Where nonpolar side chains lie among acidic and polar ones, as they do at this site, a binder has to bury the greasy surface without stranding groups that need hydrogen bonds. The target here was the ATP synthase epsilon chain from Planctomycetota, and the binder was a nanobody. Every structure and outcome below was computed, and none was measured.

Target sequence: MTKTFDLEIITPMKTVFKGLVKNITAMGTQGSFGILIDHAPFITELQTSILTIKDEKDSTVSFAVDGGFFEMVANKAIVLADSCVTKEEIDIVKVREEKRSAEEALSKEEARGQKEHVMATLKRAETWLSLANK

Starting nanobody: EVQLVESGGGLVQPGGSLTLSCAASGFTSPPYLMAWYRQAPGKKRELVAGVFRAGTTYYMDSVKGRFTISRDNAKNSVYLQMNSLRAEDTAVYYCAAIKIYDTGSWPRYWGQGTLVTVSS

In silico complex, binder last:
């Protein structure tokens, strides 16, 4: 039986998740990583990506994360995320529209110095839609 | 009003050392995370090192073993000891802090930056 550890996922507005988990898989600025119980102390900045956990009931739960930090120390894990949503929280129609708008802006404005912002908006929308697709 | 003020930047030869300091004011309790970022011309700002209030530290791979971050919670200060400096460490170094409020918000605060130049 796999041991569990504490995880809390916090955005500036609310706690998104608090509970016991068996593992965490996420994407840091230096690559993907996995966390199990008794992992050495670890901290990283997070990329816009899917964060996945296995909860105490062996269910897989996934979150879309945009920005933030991950810390694991003394068998307690904390995720500080700028934005974090579950599949159920995603308004697919709205996000598809946001993606379409970003793609149009990128094609029209590629040389105006807003390209990095538009590309980040597009990546966030793509990440949200990838989570919404089961 | 929150303010972060960096100091200690300058010109140094390869292999040399510098200590960066950052004094934070306007916080009623120690920030949750204090960190150093750097930005070289034409590059994205990158996280160099961080230290949580409880003492856990983080270092980017290229500085491990050469840089040491520490903090003094009583002074709300963070320090970066940089040893064995290389030309690629040349950048503007920024102090940053994250404060977690009871409302659940955790804004990031930035200093103005201090220039470190490593050149022979």
């Amino acid at each position: 039986m796999t041991k569990t550890f504490d995880l809390e996922i916090i955005t500036p507005m609310k706690t998104v998740f608090k509970g016991l988990v068996k593992n965490i898989t996420a994407m840091g600025t230096q690559g993907s990583f996995g966390i199990l119980i008794d992992h050495a102390p670890f901290i990283t900045e997070l990329q816009t990506s899917i964060l996945t956990i296995k909860d105490e009931k062996d269910s897989t739960v996934s979150f879309a994360v945009d920005g933030g930090f991950f810390e694991m120390v003394a068998n307690k894990a904390i995720v500080l995320a700028d934005s974090c949503v579950t599949k159920e929280e995603i308004d697919i129609v709205k996000v598809r529209e946001e993606k379409r708008s970003a793609e149009e802006a990128l094609s029209k404005e590629e040389a105006r110095g807003q390209k990095e912002h538009v590309m980040a908006t597009l990546k966030r929308a793509e990440t949200w839609l990838s989570l919404a697709n089961k | 009003e929150v303010q972060l003020v960096e100091s200690g930047g300058g010109l140094v030869q390869p292999g040399g050392s510098l200590t960066l300091s950052c004094a934070a004011s306007g916080f009623t309790s120690p920030p949750y995370l204090m960190a150093w970022y750097r930005q070289a011309p034409g590059k994205k700002r990158e996280l160099v090192a961080g230290v949580f209030r409880a003492g856990t530290t983080y270092y980017m791979d290229s500085v491990k073993g050469r840089f040491t971050i520490s903090r003094d919670n009583a002074k709300n200060s963070v320090y970066l000891q940089m040893n064995s400096l290389r030309a690629e460490d040349t950048a503007v170094y920024y102090c940053a802090a994250i404060k977690i409020y009871d409302t659940g918000s955790w804004p990031r605060y930035w200093g103005q930056g201090t220039l470190v130049t490593v050149s022979s």

Numbering runs sequentially along each chain, without an antibody scheme. Each trial edited the best design so far, called the parent.

## Trial 1: W106F

The W106F variant was predicted to engage the target less strongly than the starting design. This CDR3 edit shrank an aromatic side chain and removed its hydrogen-bond donor. Neither design could be placed reliably on the target, so contacts could not explain the drop. Trp106 stayed.

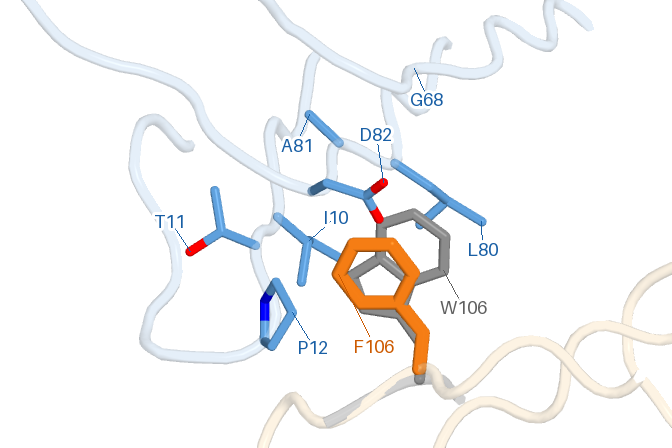
W106F near target Ile10, Pro12 and Leu80, with the old side chain gray, the new one orange and target residues blue. Each close-up shows one of several predicted models, with close polar atoms joined by dashes; the text goes by what most predictions agree on, which may be fewer bonds.

## Trial 2: Y32Q, Y101L, P107T

With Y32Q, Y101L and P107T, predicted engagement was greatly enhanced, and this became the parent. The binder now had a well-defined pose, yet Gln32 in CDR1 only grazed target Glu71 and Leu80, while Leu101 and Thr107 in CDR3 made no consistent contact. The benefit may have been indirect, perhaps through loop shape, and could not be assigned to any single edit.

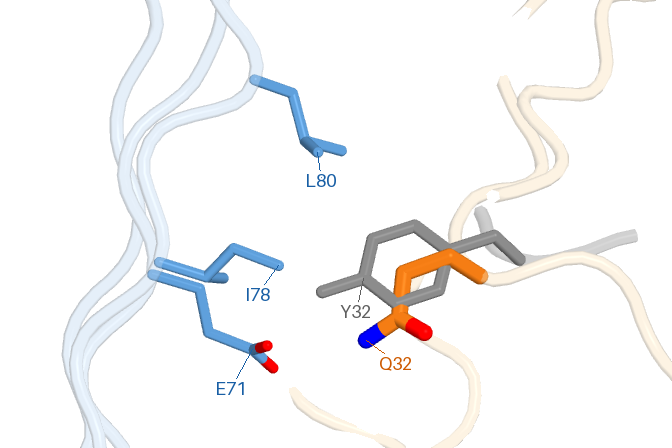
Y32Q beside target Glu71, Ile78 and Leu80.

## Trial 3: F52R, G104W

F52R with G104W likely made a far poorer binder than the parent. In CDR2, Phe52 had packed against target Ile43, Glu71 and Leu80, whereas Arg52 formed salt bridges with target Glu45 and Asp82 in a different pose. In CDR3, Gly104 had hydrogen-bonded through its backbone to target Thr15, whereas Trp104 lay against target Phe42. The new ion pairs apparently could not make up for the lost arrangement.

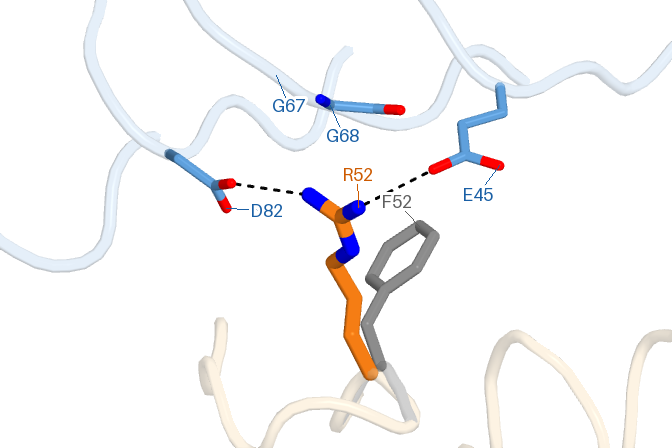
F52R near target Glu45 and Asp82, with the old binder overlaid on the new pose.

## Trial 4: T56S, T57A, W106Y

The variant carrying T56S, T57A and W106Y was modelled as engaging less strongly than the parent. In CDR2, Ser56 kept threonine's contact with target Ile43 and added a hydrogen bond to target Glu71, while position 57 remained peripheral. Tyr106 retained most of tryptophan's contacts but hydrogen-bonded to target Asp82 instead of packing against it. Binder Ile98 also reached target Leu80. The smaller ring may have cost more than these additions repaid, though the edits were not separated.

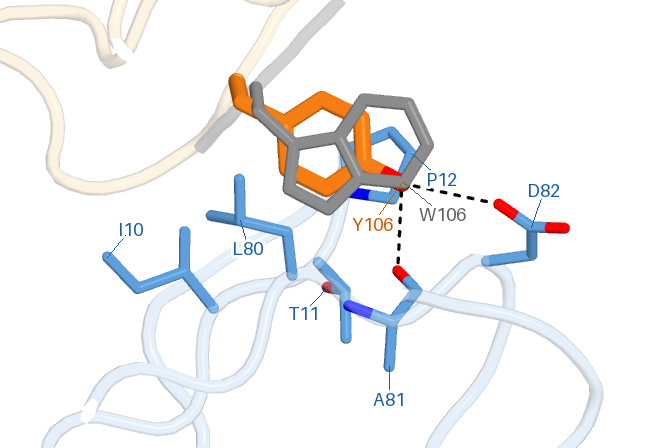
W106Y among target Ile10, Pro12, Ala81 and Asp82.

## Trial 5: F52W

Once the binder took on F52W, its predicted engagement was severely impaired. Tryptophan still met target Ile43, Glu71 and Leu80, but binder Tyr58 lost its hydrogen bond to target Thr29 and its packing with target Thr44. This suggested that the larger ring fitted only by disturbing the rest of CDR2.

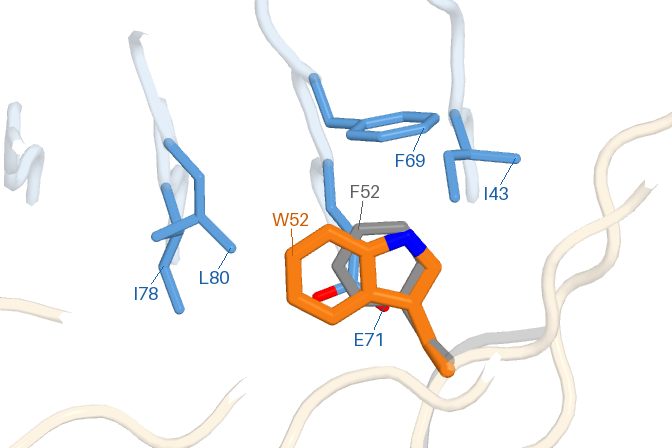
F52W beside target Ile43, Phe69, Glu71 and Leu80.

## Trial 6: G104W, W106Y

G104W plus W106Y gave what was likely a much poorer binder, with no dependable pose. In the parent, Gly104 bonded to the backbone of target Thr15, and Trp106 to that of target Ile10, Thr11 and Ala81. Glycine permits close approaches and unusual backbone angles, so a bulky replacement may have upset this pairing, although the tyrosine could also have contributed.

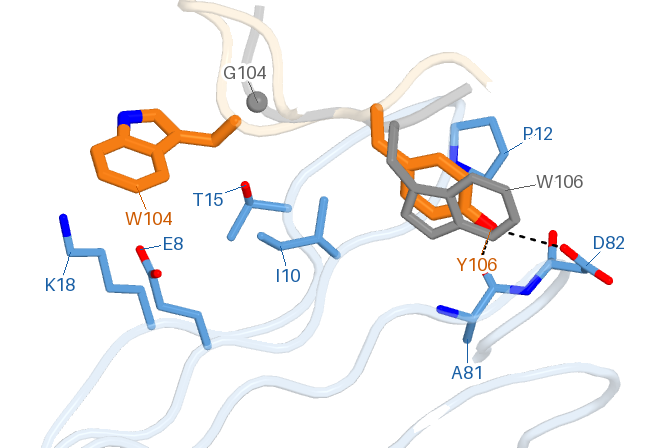
G104W and W106Y near target Ile10, Pro12, Thr15 and Asp82.

## Trial 7: F52D, I100W, S105E

The F52D, I100W and S105E variant was predicted to engage far less strongly and had no settled placement. In the parent's CDR3, Ile100 had rested on target Ile10 and Leu80, and Ser105 on target Pro12 and Met13. Trading Phe52 for a carboxylate near target Glu71 could have caused repulsion, but bulk at 100 and charge at 105 were also plausible causes.

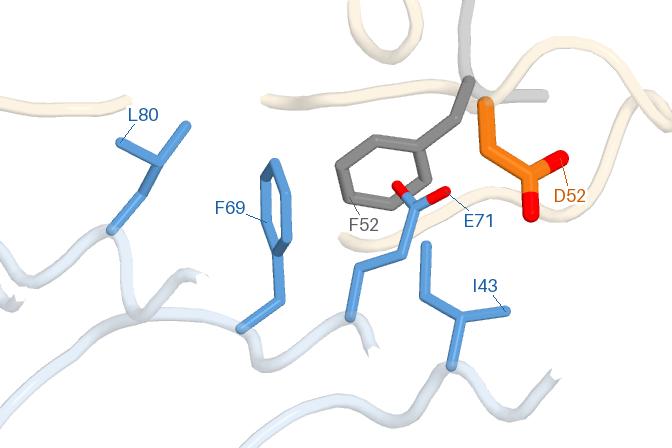
F52D near target Ile43, Phe69, Glu71 and Leu80.

## Trial 8: L33N, G50P

With L33N and G50P, predicted engagement was roughly preserved. In CDR1, Leu33 had packed against target Phe69, which Asn33 only brushed. In CDR2, Pro50 reached target Ile43 and Phe69, where glycine had made no lasting contact. Binder Tyr58 switched its hydrogen bond from target Thr29 to the Glu45 backbone, and binder Asp61 lost its bond to target Gln30. Gains and losses seemed to cancel, and the parent stayed.

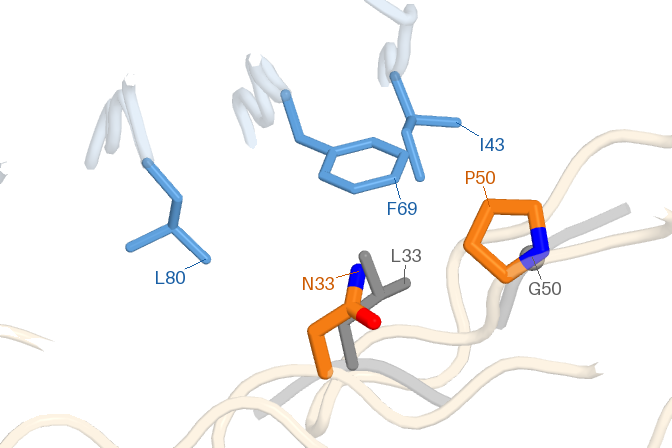
L33N and G50P beside target Ile43, Phe69 and Leu80.

## Trial 9: L33P, W106H, R108I

L33P, W106H and R108I likely produced a far poorer binder, and no reliable pose emerged. The edits replaced the leucine against target Phe69, shrank the ring lying among target Ile10, Pro12 and Leu80, and removed the CDR3 arginine that formed a salt bridge with target Asp82. Any of these might have mattered.

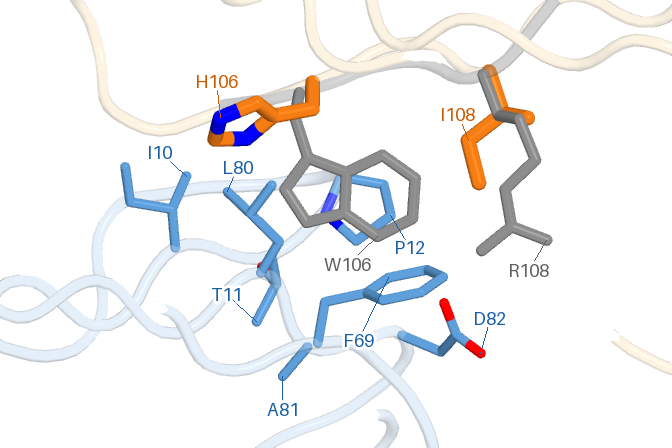
W106H and R108I near target Pro12, Leu80 and Asp82, with the variant overlaid on the earlier pose.

## Trial 10: T56L, Y58H

The T56L and Y58H variant was predicted to engage more strongly and became the parent. Thr56 had packed only against target Ile43, while Leu56 also covered Pro41 and Phe42. His58 gave up tyrosine's hydrogen bond to target Thr29, kept Ile43 and Thr44, and added Glu45. Broader CDR2 packing, including leucine on a nonpolar patch, was a reasonable explanation for the pair's gain.

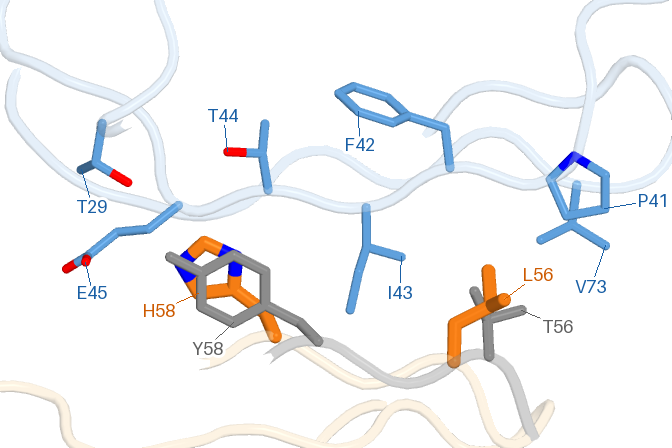
T56L and Y58H along target Pro41, Phe42, Ile43, Thr44 and Glu45.

## Trial 11: L33F, F52R

Adding L33F and F52R sharply impaired modelled engagement and left the pose uncertain. Binder Leu33 and Phe52 had both leaned on target Phe69, with Phe52 also meeting Ile43 and Glu71. Arginine probably suited this largely nonpolar patch badly despite the nearby acid, and the larger Phe33 may have crowded it.

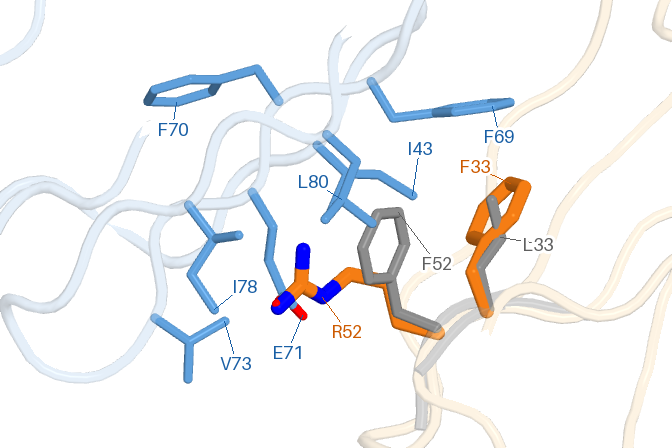
L33F and F52R near target Ile43, Phe69 and Glu71, with the variant overlaid on the earlier pose.

## Trial 12: A54S

A54S likely made a better binder than the parent and was carried forward. In CDR2, Ala54 had only skimmed target Glu71, whereas serine hydrogen-bonded to it. Binder Gln32 lost its own bond to that glutamate, but binder Leu56 gained packing there, and Phe52 reached target Leu80. A small hydroxyl seemed to satisfy the carboxylate while letting neighbouring residues settle closer.

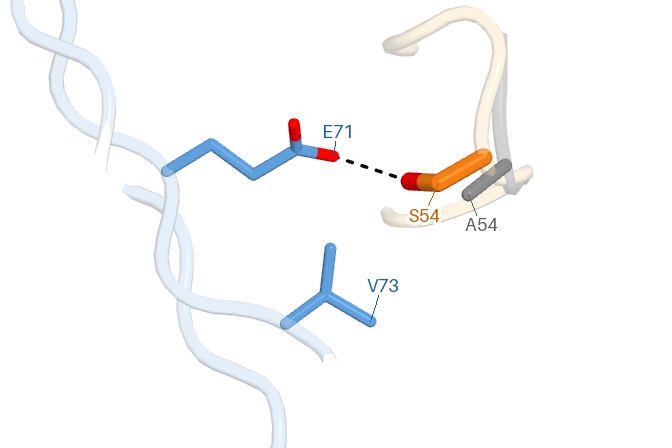
A54S beside target Glu71 and Val73.

## Trial 13: W106V

The W106V variant was computed to engage far less strongly than the parent. Valine kept the packing against target Ile10, Thr11 and Pro12 and the backbone pairing with Thr11. It lost tryptophan's reach to target Leu80, Ala81 and Asp82, along with the hydrogen bonds to the Ile10 and Ala81 backbones. This isolated edit suggested that the indole mattered by spanning both target segments.

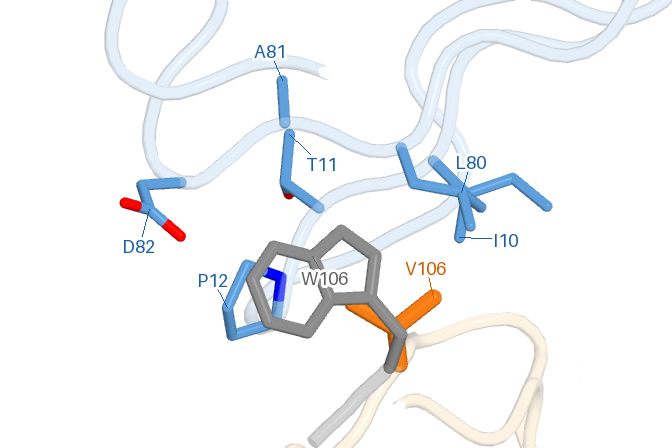
W106V among target Ile10, Pro12, Leu80 and Ala81.

## Trial 14: L33V, S105T

With L33V and S105T, expected engagement stayed about level, and the parent was kept. The shorter Val33 lost target Phe69 and only just reached Leu80. Thr105 retained serine's contacts with target Pro12 and Met13 and added Lys14. Binder Phe52 and Leu56 slipped off target Leu80 and Glu71, respectively. These contacts were apparently dispensable or offset by the new one.

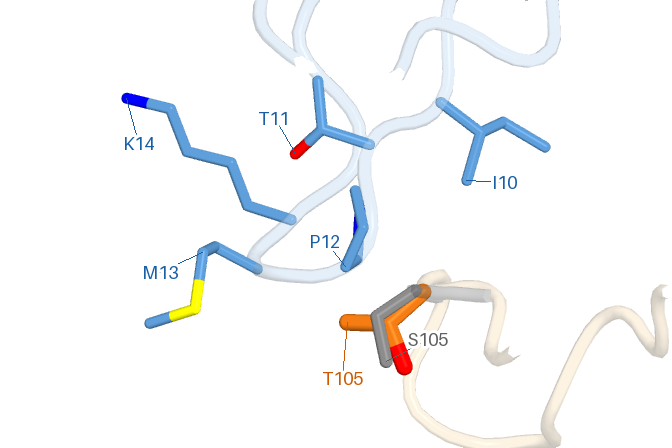
S105T beside target Pro12, Met13 and Lys14.

## Trial 15: F52Y, I100W

F52Y with I100W likely gave a much poorer binder, which could not be positioned with confidence. Binder Phe52 and Ile100 had both packed against target Leu80, and both grew larger. Crowding or burial of tyrosine's hydroxyl could have been responsible, but neither edit was tested alone.

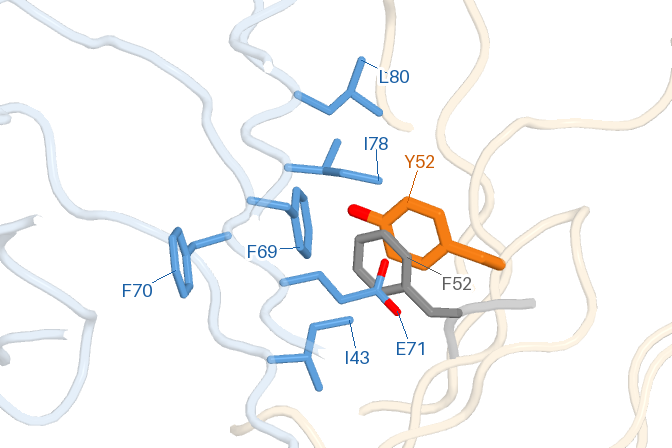
F52Y near target Ile43, Phe69, Glu71 and Leu80.

## Trial 16: S105M, W106H

The S105M and W106H variant was predicted to engage less strongly than the parent. Met105 touched target Pro12 and Met13, as serine had. His106 kept much of tryptophan's footprint but lost packing with target Ala81 and Asp82 and the hydrogen bond to the Ile10 backbone. A smaller ring again seemed only a partial substitute.

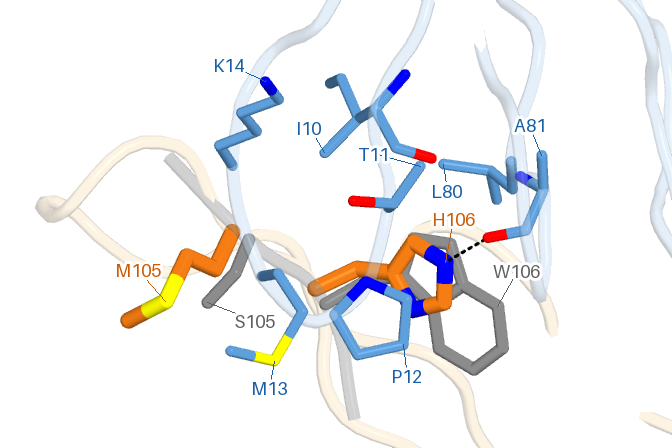
S105M and W106H near target Ile10, Pro12, Met13 and Ala81.

## What the predictions favored

The best design came from trial 12. It carried Y32Q, A54S, T56L, Y58H, Y101L and P107T, had a confidently modelled interface, and was predicted to bind far better than the start.

Final nanobody: EVQLVESGGGLVQPGGSLTLSCAASGFTSPPQLMAWYRQAPGKKRELVAGVFRSGLTHYMDSVKGRFTISRDNAKNSVYLQMNSLRAEDTAVYYCAAIKILDTGSWTRYWGQGTLVTVSS

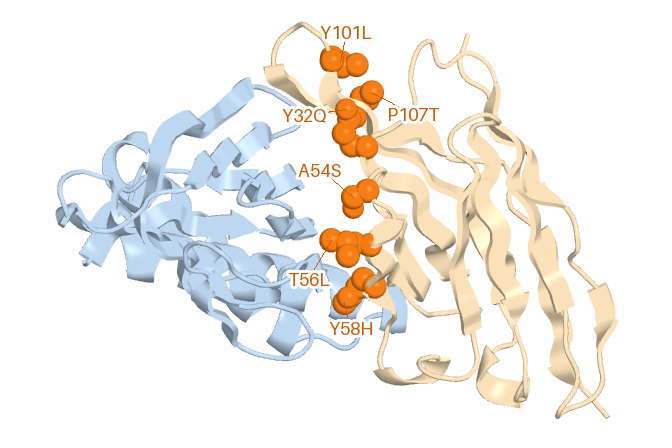
The final complex, with the target pale blue, the binder pale orange and side chains changed from the start as orange spheres.

In CDR3, the predictions favored tryptophan at 106, bridging the target segments around Pro12 and Ala81. Around it, they retained Gly104 for backbone pairing with target Thr15, aliphatic Ile100 against target Ile10 and Leu80, and cationic Arg108 opposite target Asp82. In CDR2, they favored phenylalanine at 52 on target Ile43, Phe69 and Leu80, a small hydrogen-bond donor at 54 for target Glu71, and Leu56 with His58 along target Pro41 to Glu45. Binder Gln32, Leu101 and Thr107 helped as a group despite little direct contact, while positions 33 and 105 tolerated some substitutions in paired edits.

The clearest things to avoid were a smaller side chain at binder position 106 and tryptophan at 52. Charge or tyrosine at 52 and tryptophan at 100 or 104 were also disfavored, though only ever tested alongside other edits.